# Reading a nanobody's interface with a bacterial YkoF-type protein

The starting design is a 118-residue nanobody that meets its target with both its loops and its framework. The target is a bacterial protein with a putative thiamin/hydroxymethyl pyrimidine-binding YkoF domain, and the sequence shown may be only one domain of it.

Target: MQATVEISLYPLTDDYESVVLAFLDDLEQEESITFSTNGMSTQIFGEAADIFAAVGRQFEKVQETGKAILVLKAGPGKLRYEGRHSRKL

Starting nanobody: EVQLQESGGGLVQAGGSLRLSCAASGSTSSFAMMGWYRQAPGKQREVVAVIIIGGIIEYVDSVKGRFTISRDNAKNTVYLQMNSLKPEDTAVYYCNVLPRVNLYKLEWGKGTLVTVSS

This is the structural model for those sequences.
């Protein structure tokens, strides 16, 4: 089923920024999903099973550089709100 | 820009307690993560405890049950209560914060020395 998963990664290392950017670079190689990143989080779109599998692989990989906490939330469908409250500024 | 001011370090005997404080001020006061790291002589700086948005708290195994991290959002201050101190806890303790508007860069304090004598 189509899903949306929003994630934020919190590496617990001195190399914080480098680890976050490398995680996003590696996530970009996951062909089964698409994502959009802003300064607060990353939204991932695709089939629910594909999203969790891709995130799971990358979560395990990032632990090789040190402990990292991943915070996520998930919902069904493509949750990209473009209604009347999405006014152009 | 964020300014971090640590306090509460000092010399203490093994088995004793200290409470570290770190007050954050500057152009932002909203943080997704606040924490404490430490660096012992000749070693890499390591995580001690962090509070992450959503109420997630993590400790390094060697301090679990002895140290407690907490925060006061009204004062933008993070605390580290250190009980049952051991000589191996001797280090410079650094606080850090992650501004909510920039999840890519930690901001660091200047550090406070904790010395635990046997």
């Amino acid at each position: 089923m189509q899903a949306t998963v929003e994630i934020s990664l919190y590496p617990l290392t001195d190399d914080y920024e480098s680890v976050v950017l490398a995680f996003l670079d590696d996530l970009e190689q996951e062909e089964s999903i698409t994502f959009s990143t802003n300064g607060m989080s990353t939204q991932i779109f695709g089939e629910a099973a594909d999203i969790f599998a891709a995130v799971g692989r990358q979560f395990e990989k990032v632990q090789e550089t040190g402990k990292a906490i991943l915070v996520l939330k998930a919902g069904p469908g493509k949750l990209r709100y473009e209604g009347r409250h999405s006014r152009k500024l | 820009e964020v300014q971090l001011q640590e306090s509460g370090g000092g010399l203490v005997q093994a088995g004793g307690s200290l409470r570290l404080s770190c007050a954050a001020s500057g152009s932002t006061s909203s943080f997704a993560m606040m924490g404490w790291y430490r660096q012992a002589p000749g070693k890499q700086r390591e995580v001690v405890a962090v509070i992450i948005i959503g109420g997630i708290i993590e400790y390094v195994d060697s301090v679990k049950g002895r140290f407690t991290i907490s925060r006061d959002n009204a004062k933008n201050t993070v605390y580290l209560q250190m009980n049952s101190l051991k000589p191996e806890d001797t280090a410079v303790y650094y606080c850090n914060v992650l501004p909510r508007v920039n999840l890519y860069k930690l901001e660091w304090g200047k550090g406070t020395l904790v010395t635990v004598s046997s």

Residues are numbered sequentially along each chain, with no antibody numbering scheme. The binder's Tyr37, Val47, Val50 and Glu58 gather around target Leu12, while binder Ile52 lies against target Tyr10 and Ile69. Salt bridges join binder Arg45 to target Asp14 and binder Glu58 to target Lys67. In CDR3, Leu98 and Leu106 touch target Tyr16, Leu103 meets the target's Gly39–Met40 loop, and Tyr104 rests against a target helix.

Every structure here, and every gain, loss or lack of change, is a computed estimate rather than a measurement.

## Variant 1

Q: What happens when the starting design takes S29F in CDR1 and I53L in CDR2?

A: Predicted binding is much weaker. Binder Ser29 has no lasting target contact to begin with, and Ile53 only grazes target Tyr10. The variant cannot be placed reliably on the target, so its contacts are unknown, and this pair alone cannot tell us which mutation matters. The starting design remains the running best.

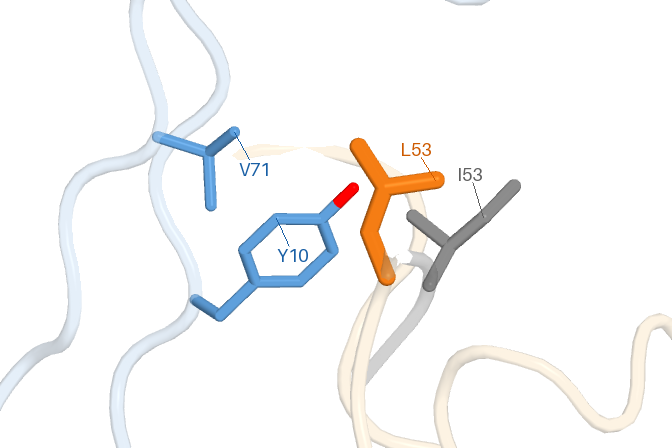
I53L near target Tyr10 and Val71, with the variant laid onto the earlier design's pose, the old side chain gray, the new one orange and target residues blue. In every panel, a dashed line is a polar contact in that particular model; the text goes by what most predictions agree on, which may be fewer bonds.

## Variant 2

Q: How does L106S, a small polar residue replacing a hydrophobic one in CDR3, fare?

A: It weakens predicted binding. Binder Leu106 lies against target Tyr16, and with serine there is no dependable pose to inspect. In this version of the loop, leucine may help hold the arrangement together. The mutation is dropped.

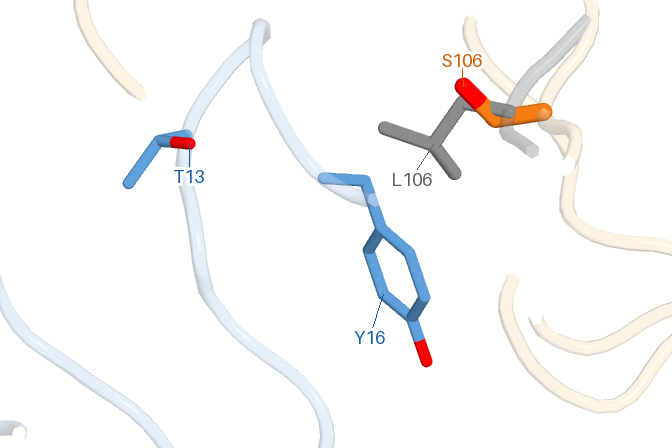
L106S beside target Thr13 and Tyr16.

## Variant 3

Q: What does I53L do by itself?

A: Predicted binding is essentially unchanged. The faint touch of binder Ile53 on target Tyr10 disappears with leucine, apparently at little cost. This suggests that the loss in variant 1 comes from S29F, alone or in combination with I53L. The running best keeps Ile53.

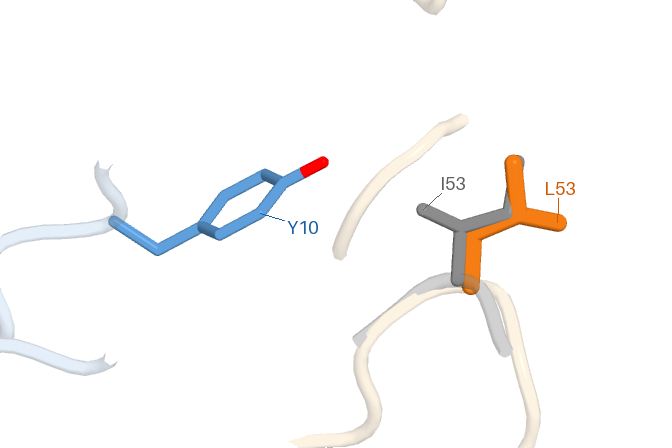
I53L with target Tyr10.

## Variant 4

Q: What follows from P99A, which removes a proline ring from CDR3?

A: There is no real change in predicted binding. Neither proline nor alanine at binder position 99 keeps up a contact with the target. Proline restricts a backbone, but this loop seems to manage without that restraint. Pro99 stays.

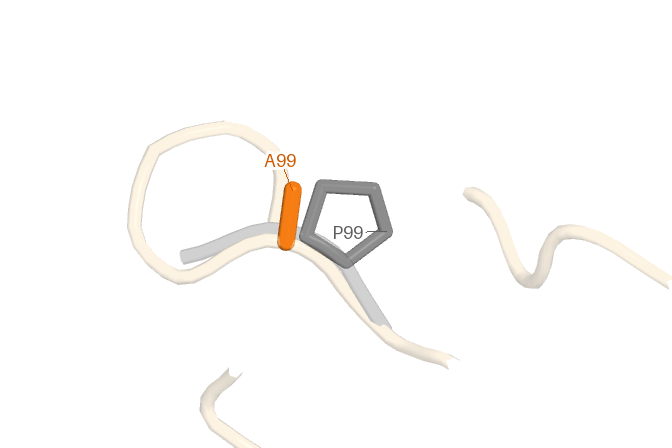
P99A, with no target residue close enough to be drawn.

## Variant 5

Q: E58D shortens an acidic CDR2 side chain by one carbon. What is the effect?

A: Predicted binding holds about level. Binder Glu58 touches target Leu12 and Ile69 and forms a salt bridge with Lys67. Aspartate gives up the first two contacts but keeps the bridge, so the charge may count for more than the length. Glu58 is retained.

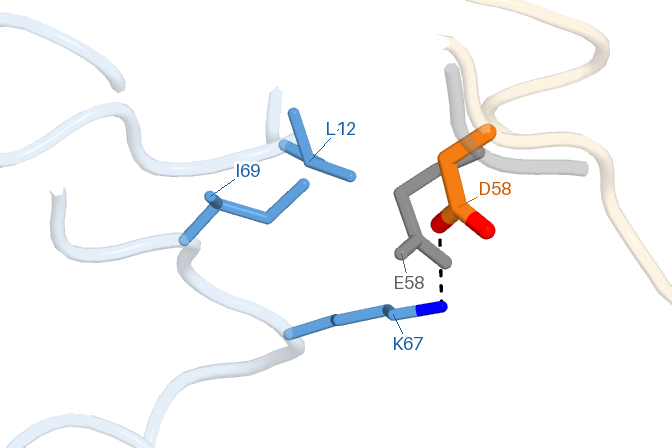
E58D among target Leu12, Lys67 and Ile69.

## Variant 6

Q: And Y104P, which puts proline in place of a CDR3 aromatic?

A: This variant is far weaker in predicted binding. Binder Tyr104 lies against Glu17, Val20 and Leu21 of the target helix and hydrogen-bonds to the backbone of target Asn38. The proline variant yields no trustworthy pose. Proline offers neither the broad ring nor the hydroxyl, and it constrains the backbone, any of which could matter. Tyr104 stays.

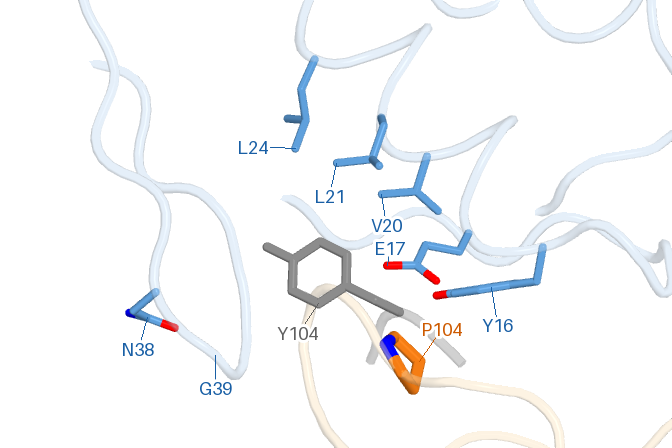
Y104P facing target Glu17, Val20, Leu21 and Asn38.

## Variant 7

Q: What comes of pairing V101E with L103I in CDR3?

A: Predicted binding is stronger. Binder Val101 only brushes target Gly39, and glutamate brushes both Gly39 and Met40. Like leucine, Ile103 touches those two residues and shares a backbone hydrogen bond with Gly39, though the bond to target Tyr16 is absent here.

Elsewhere, binder Ala32 gains contact with target Tyr10, and binder Arg100 with target Met40. The loop may be seated better, but neither mutation can take the credit alone. Both are carried into the new running best.

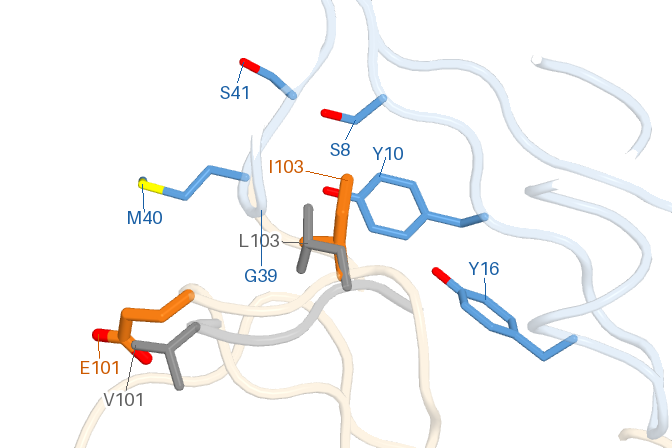
V101E and L103I near target Tyr10, Tyr16, Gly39 and Met40.

## Variant 8

Q: What does the larger side chain of V50Y do in CDR2?

A: Predicted binding becomes weaker. Binder Val50 is one of several residues around target Leu12, and with tyrosine the complex has no reliable placement. A large ring plausibly crowds a space that valine already fills. Val50 is kept.

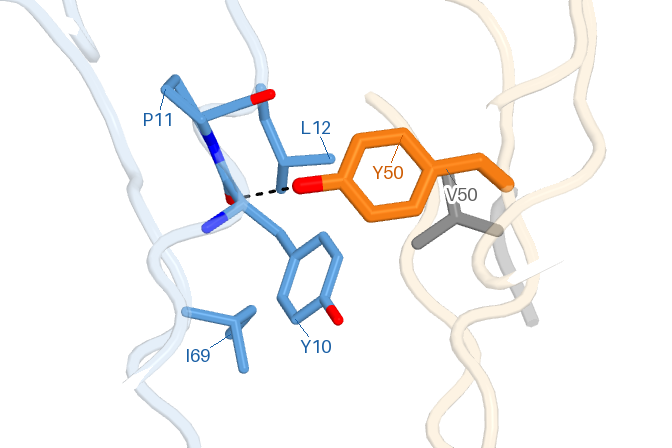
V50Y beside target Tyr10, Pro11, Leu12 and Ile69.

## Variant 9

Q: How do K105R and L106S behave together in CDR3?

A: The pair gives weaker predicted binding. Binder Lys105 hardly reaches target Glu17, whereas arginine lies against it and forms a salt bridge. Binder Trp108 also gains contact with target Asp14.

However, Ser106 loses leucine's contact with target Tyr16, binder Met33 leaves target Tyr10, and binder Asn102 loses its backbone hydrogen bond to target Gly39. A new salt bridge does not guarantee a better interface overall. Neither mutation is adopted.

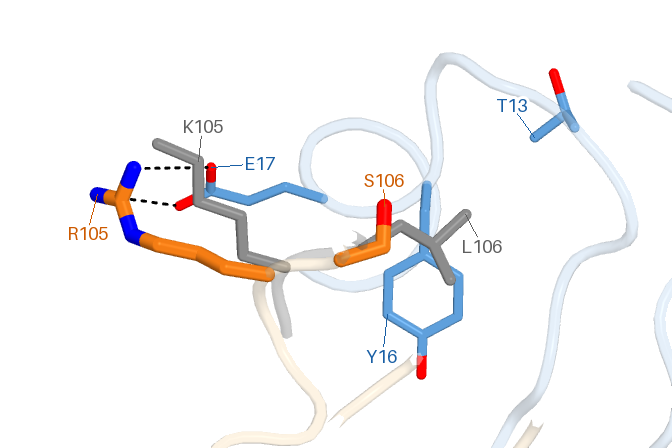
K105R and L106S near target Thr13, Tyr16 and Glu17.

## Variant 10

Q: What if L98V shortens a hydrophobic side chain in CDR3?

A: Predicted binding is much stronger. Binder Leu98 touches target Tyr10 and Tyr16, while valine touches only Tyr16. The gains appear further along the loop: binder Ile103 now reaches target Ser8 and Tyr10, and binder Tyr104 reaches target Thr37.

The shorter side chain probably makes room for CDR3 to settle against the target's strands. A mutation can give up a contact of its own and still help its neighbours. L98V joins the running best.

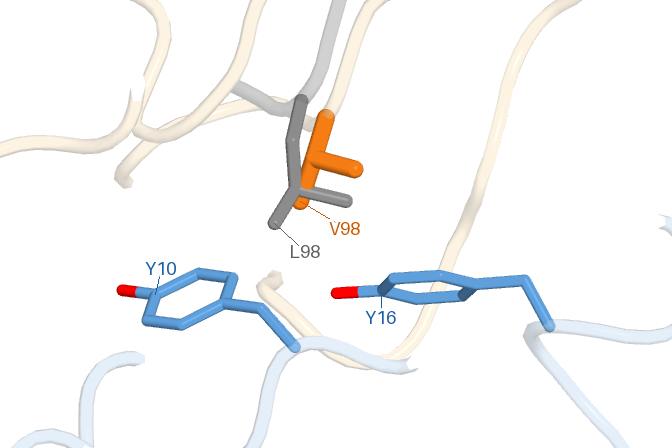
L98V next to target Tyr10 and Tyr16.

## Variant 11

Q: How does V98M fare at that same position?

A: Predicted binding turns far weaker. Binder Val98 rests against target Tyr16, but the methionine variant has no credible pose. With valine ahead of both leucine and methionine, the likely preference is for a short, compact side chain. Val98 remains.

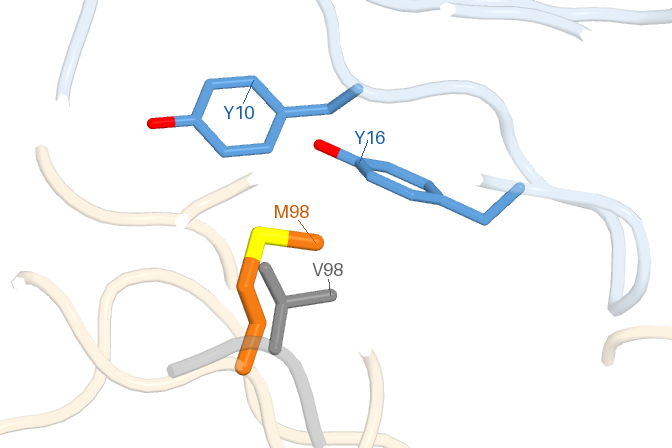
V98M next to target Tyr10 and Tyr16.

## Variant 12

Q: What does L106S do in the present running best?

A: Here predicted binding is stronger. Binder Leu106 and Ser106 both touch target Tyr16 and make a backbone hydrogen bond to target Glu17, so the contacts do not explain the gain.

The same mutation weakens predicted binding in variant 2, before the changes at binder positions 98, 101 and 103. Perhaps the altered loop no longer relies on leucine's bulk. Ser106 is carried forward.

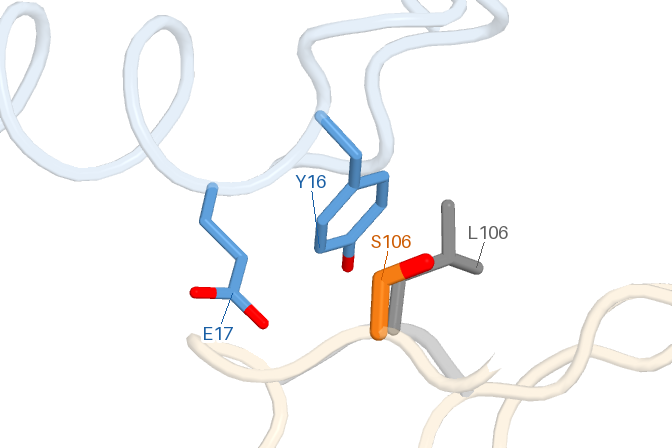
L106S beside target Tyr16 and Glu17.

## Variant 13

Q: What results from I103L together with Y104R?

A: Predicted binding is far weaker. Binder Leu103 keeps isoleucine's contacts with target Ser8, Tyr10 and Met40, and its backbone hydrogen bonds to Tyr16 and Gly39. Arg104 retains only target Val20, losing tyrosine's contacts with Leu21, Leu24, Thr37 and Gly39 and the bond to Asn38. Binder Trp108 also leaves target Asp14.

A flexible, charged side chain seems a poor match for this largely hydrophobic patch, although I103L may contribute to the loss. The running best is unchanged.

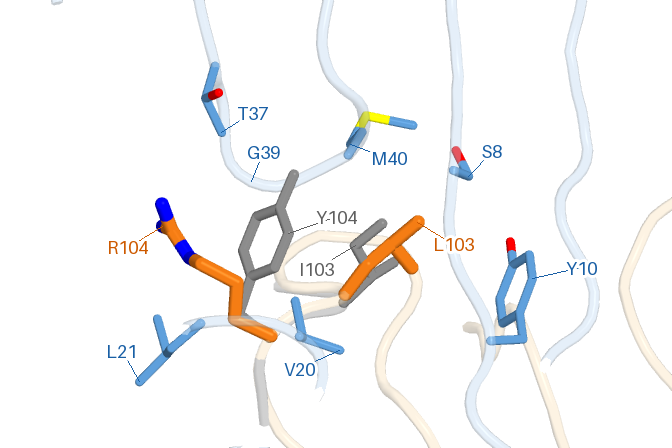
I103L and Y104R near target Ser8, Tyr10, Val20, Leu21 and Met40.

## Variant 14

Q: What does S106V, swapping a hydroxyl side chain for a branched hydrophobic one, bring?

A: Predicted binding stays about the same. Binder Val106 keeps the contact with target Tyr16 and the backbone bond to Glu17, and adds some packing against Glu17. Meanwhile binder Tyr37 loses its hydrogen bond to the backbone of target Thr13. The two changes may offset each other, and Ser106 stays.

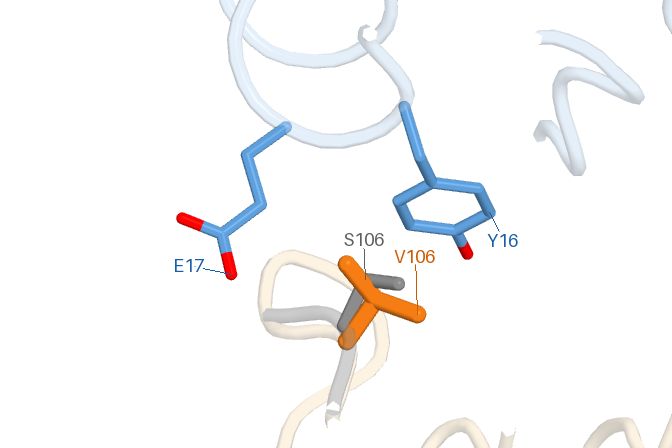
S106V beside target Tyr16 and Glu17.

## Variant 15

Q: How do R100N and Y104W fare as a pair in CDR3?

A: They make predicted binding much weaker. Binder Arg100 lies against target Met40, whereas asparagine only skims Gly39 and Met40. Trp104 keeps just target Val20 from tyrosine's broad footprint, and binder Ser106 loses its backbone bond to target Glu17.

Tryptophan is aromatic, but it is wider than tyrosine and lacks the hydroxyl, so it may fit poorly here. The two mutations' shares cannot be separated, and neither is kept.

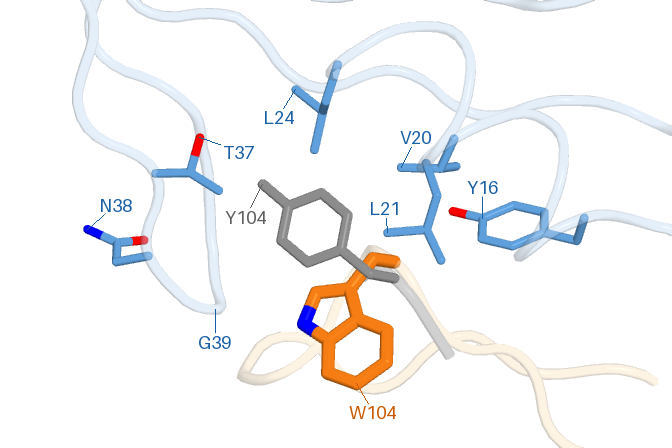
Y104W among target Val20, Leu21, Leu24, Thr37 and Asn38.

## Variant 16

Q: What about N102T combined with I103L?

A: A much weaker predicted binding results. Binder Asn102 shares a backbone hydrogen bond with target Gly39, which threonine merely grazes. Leu103 again preserves isoleucine's contacts. Further off, binder Tyr104 loses target Leu24 and Thr37, and binder Arg45 loses its packing against target Asp14.

Asparagine allows backbone shapes that branched threonine disfavors, so the loop may be distorted, though I103L is not ruled out. Both mutations are dropped.

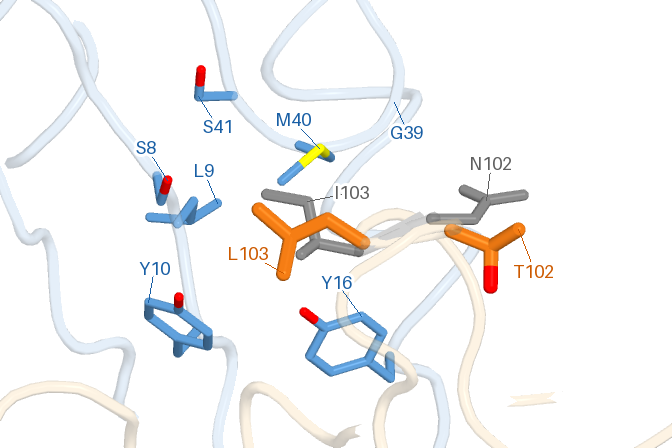
N102T and I103L near target Ser8, Tyr10, Tyr16, Gly39 and Met40.

## Variant 17

Q: What happens when E101F replaces a CDR3 acid with an aromatic ring?

A: Predicted binding is weaker. Binder Glu101 lightly touches target Gly39 and Met40, while phenylalanine lies firmly against Met40. Binder Tyr104 even gains packing against target Asn38 and a hydrogen bond to the backbone of Ser41. These added contacts do not account for the loss, though a mostly exposed position might suit a polar residue better. Glu101 is retained.

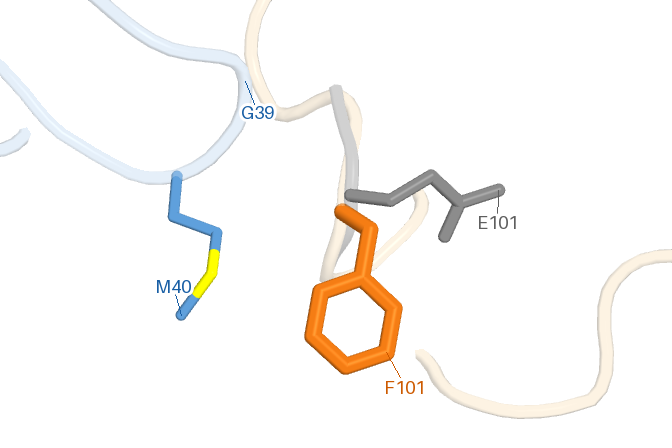
E101F beside target Gly39 and Met40.

## The overall best

The best design is variant 12, which carries L98V, V101E, L103I and L106S, all in CDR3. Its predicted binding is much stronger than the starting design's, and its interface is modelled with confidence.

Final nanobody: EVQLQESGGGLVQAGGSLRLSCAASGSTSSFAMMGWYRQAPGKQREVVAVIIIGGIIEYVDSVKGRFTISRDNAKNTVYLQMNSLKPEDTAVYYCNVVPRENIYKSEWGKGTLVTVSS

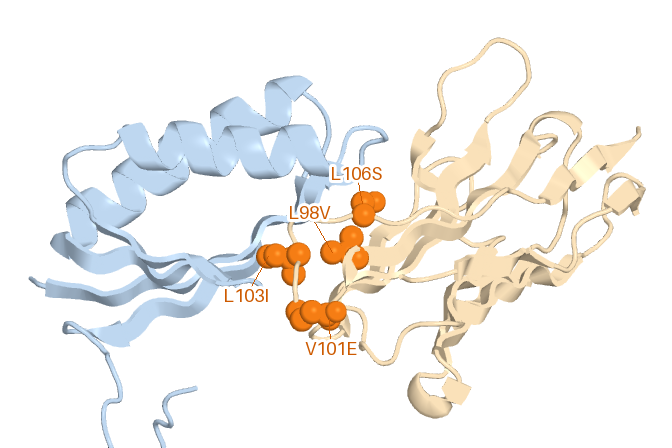
The whole final complex, with the target pale blue, the binder pale orange and the side chains that differ from the start as orange spheres.

## What this target wants from a binder

The predictions favor a CDR3 fitted closely between the target's helix and strands. Binder position 98 does best with short, branched valine against target Tyr16. Ile103 supplies hydrophobic contact with target Tyr10 and Met40, and the backbones of binder Asn102 and Ile103 bond to target Gly39. Tyr104 covers target Val20, Leu21 and Leu24 while hydrogen-bonding to Asn38, and every variant that replaces it is far weaker in predicted binding.

Around this core, the favored design has binder Arg100 against target Met40 and glutamate at position 101. Serine or valine suits position 106, but serine helps only in the altered loop. Outside CDR3, binder Met33, Tyr37, Val47, Val50 and Ile52 cover the patch formed by target Tyr10, Leu12 and Ile69. Binder Arg45 pairs with target Asp14, and either acid at position 58 pairs with target Lys67.

The predictions argue against long side chains at binder position 98, tyrosine at 50, phenylalanine at 101 and probably at 29, and any change that costs the contacts of Tyr104.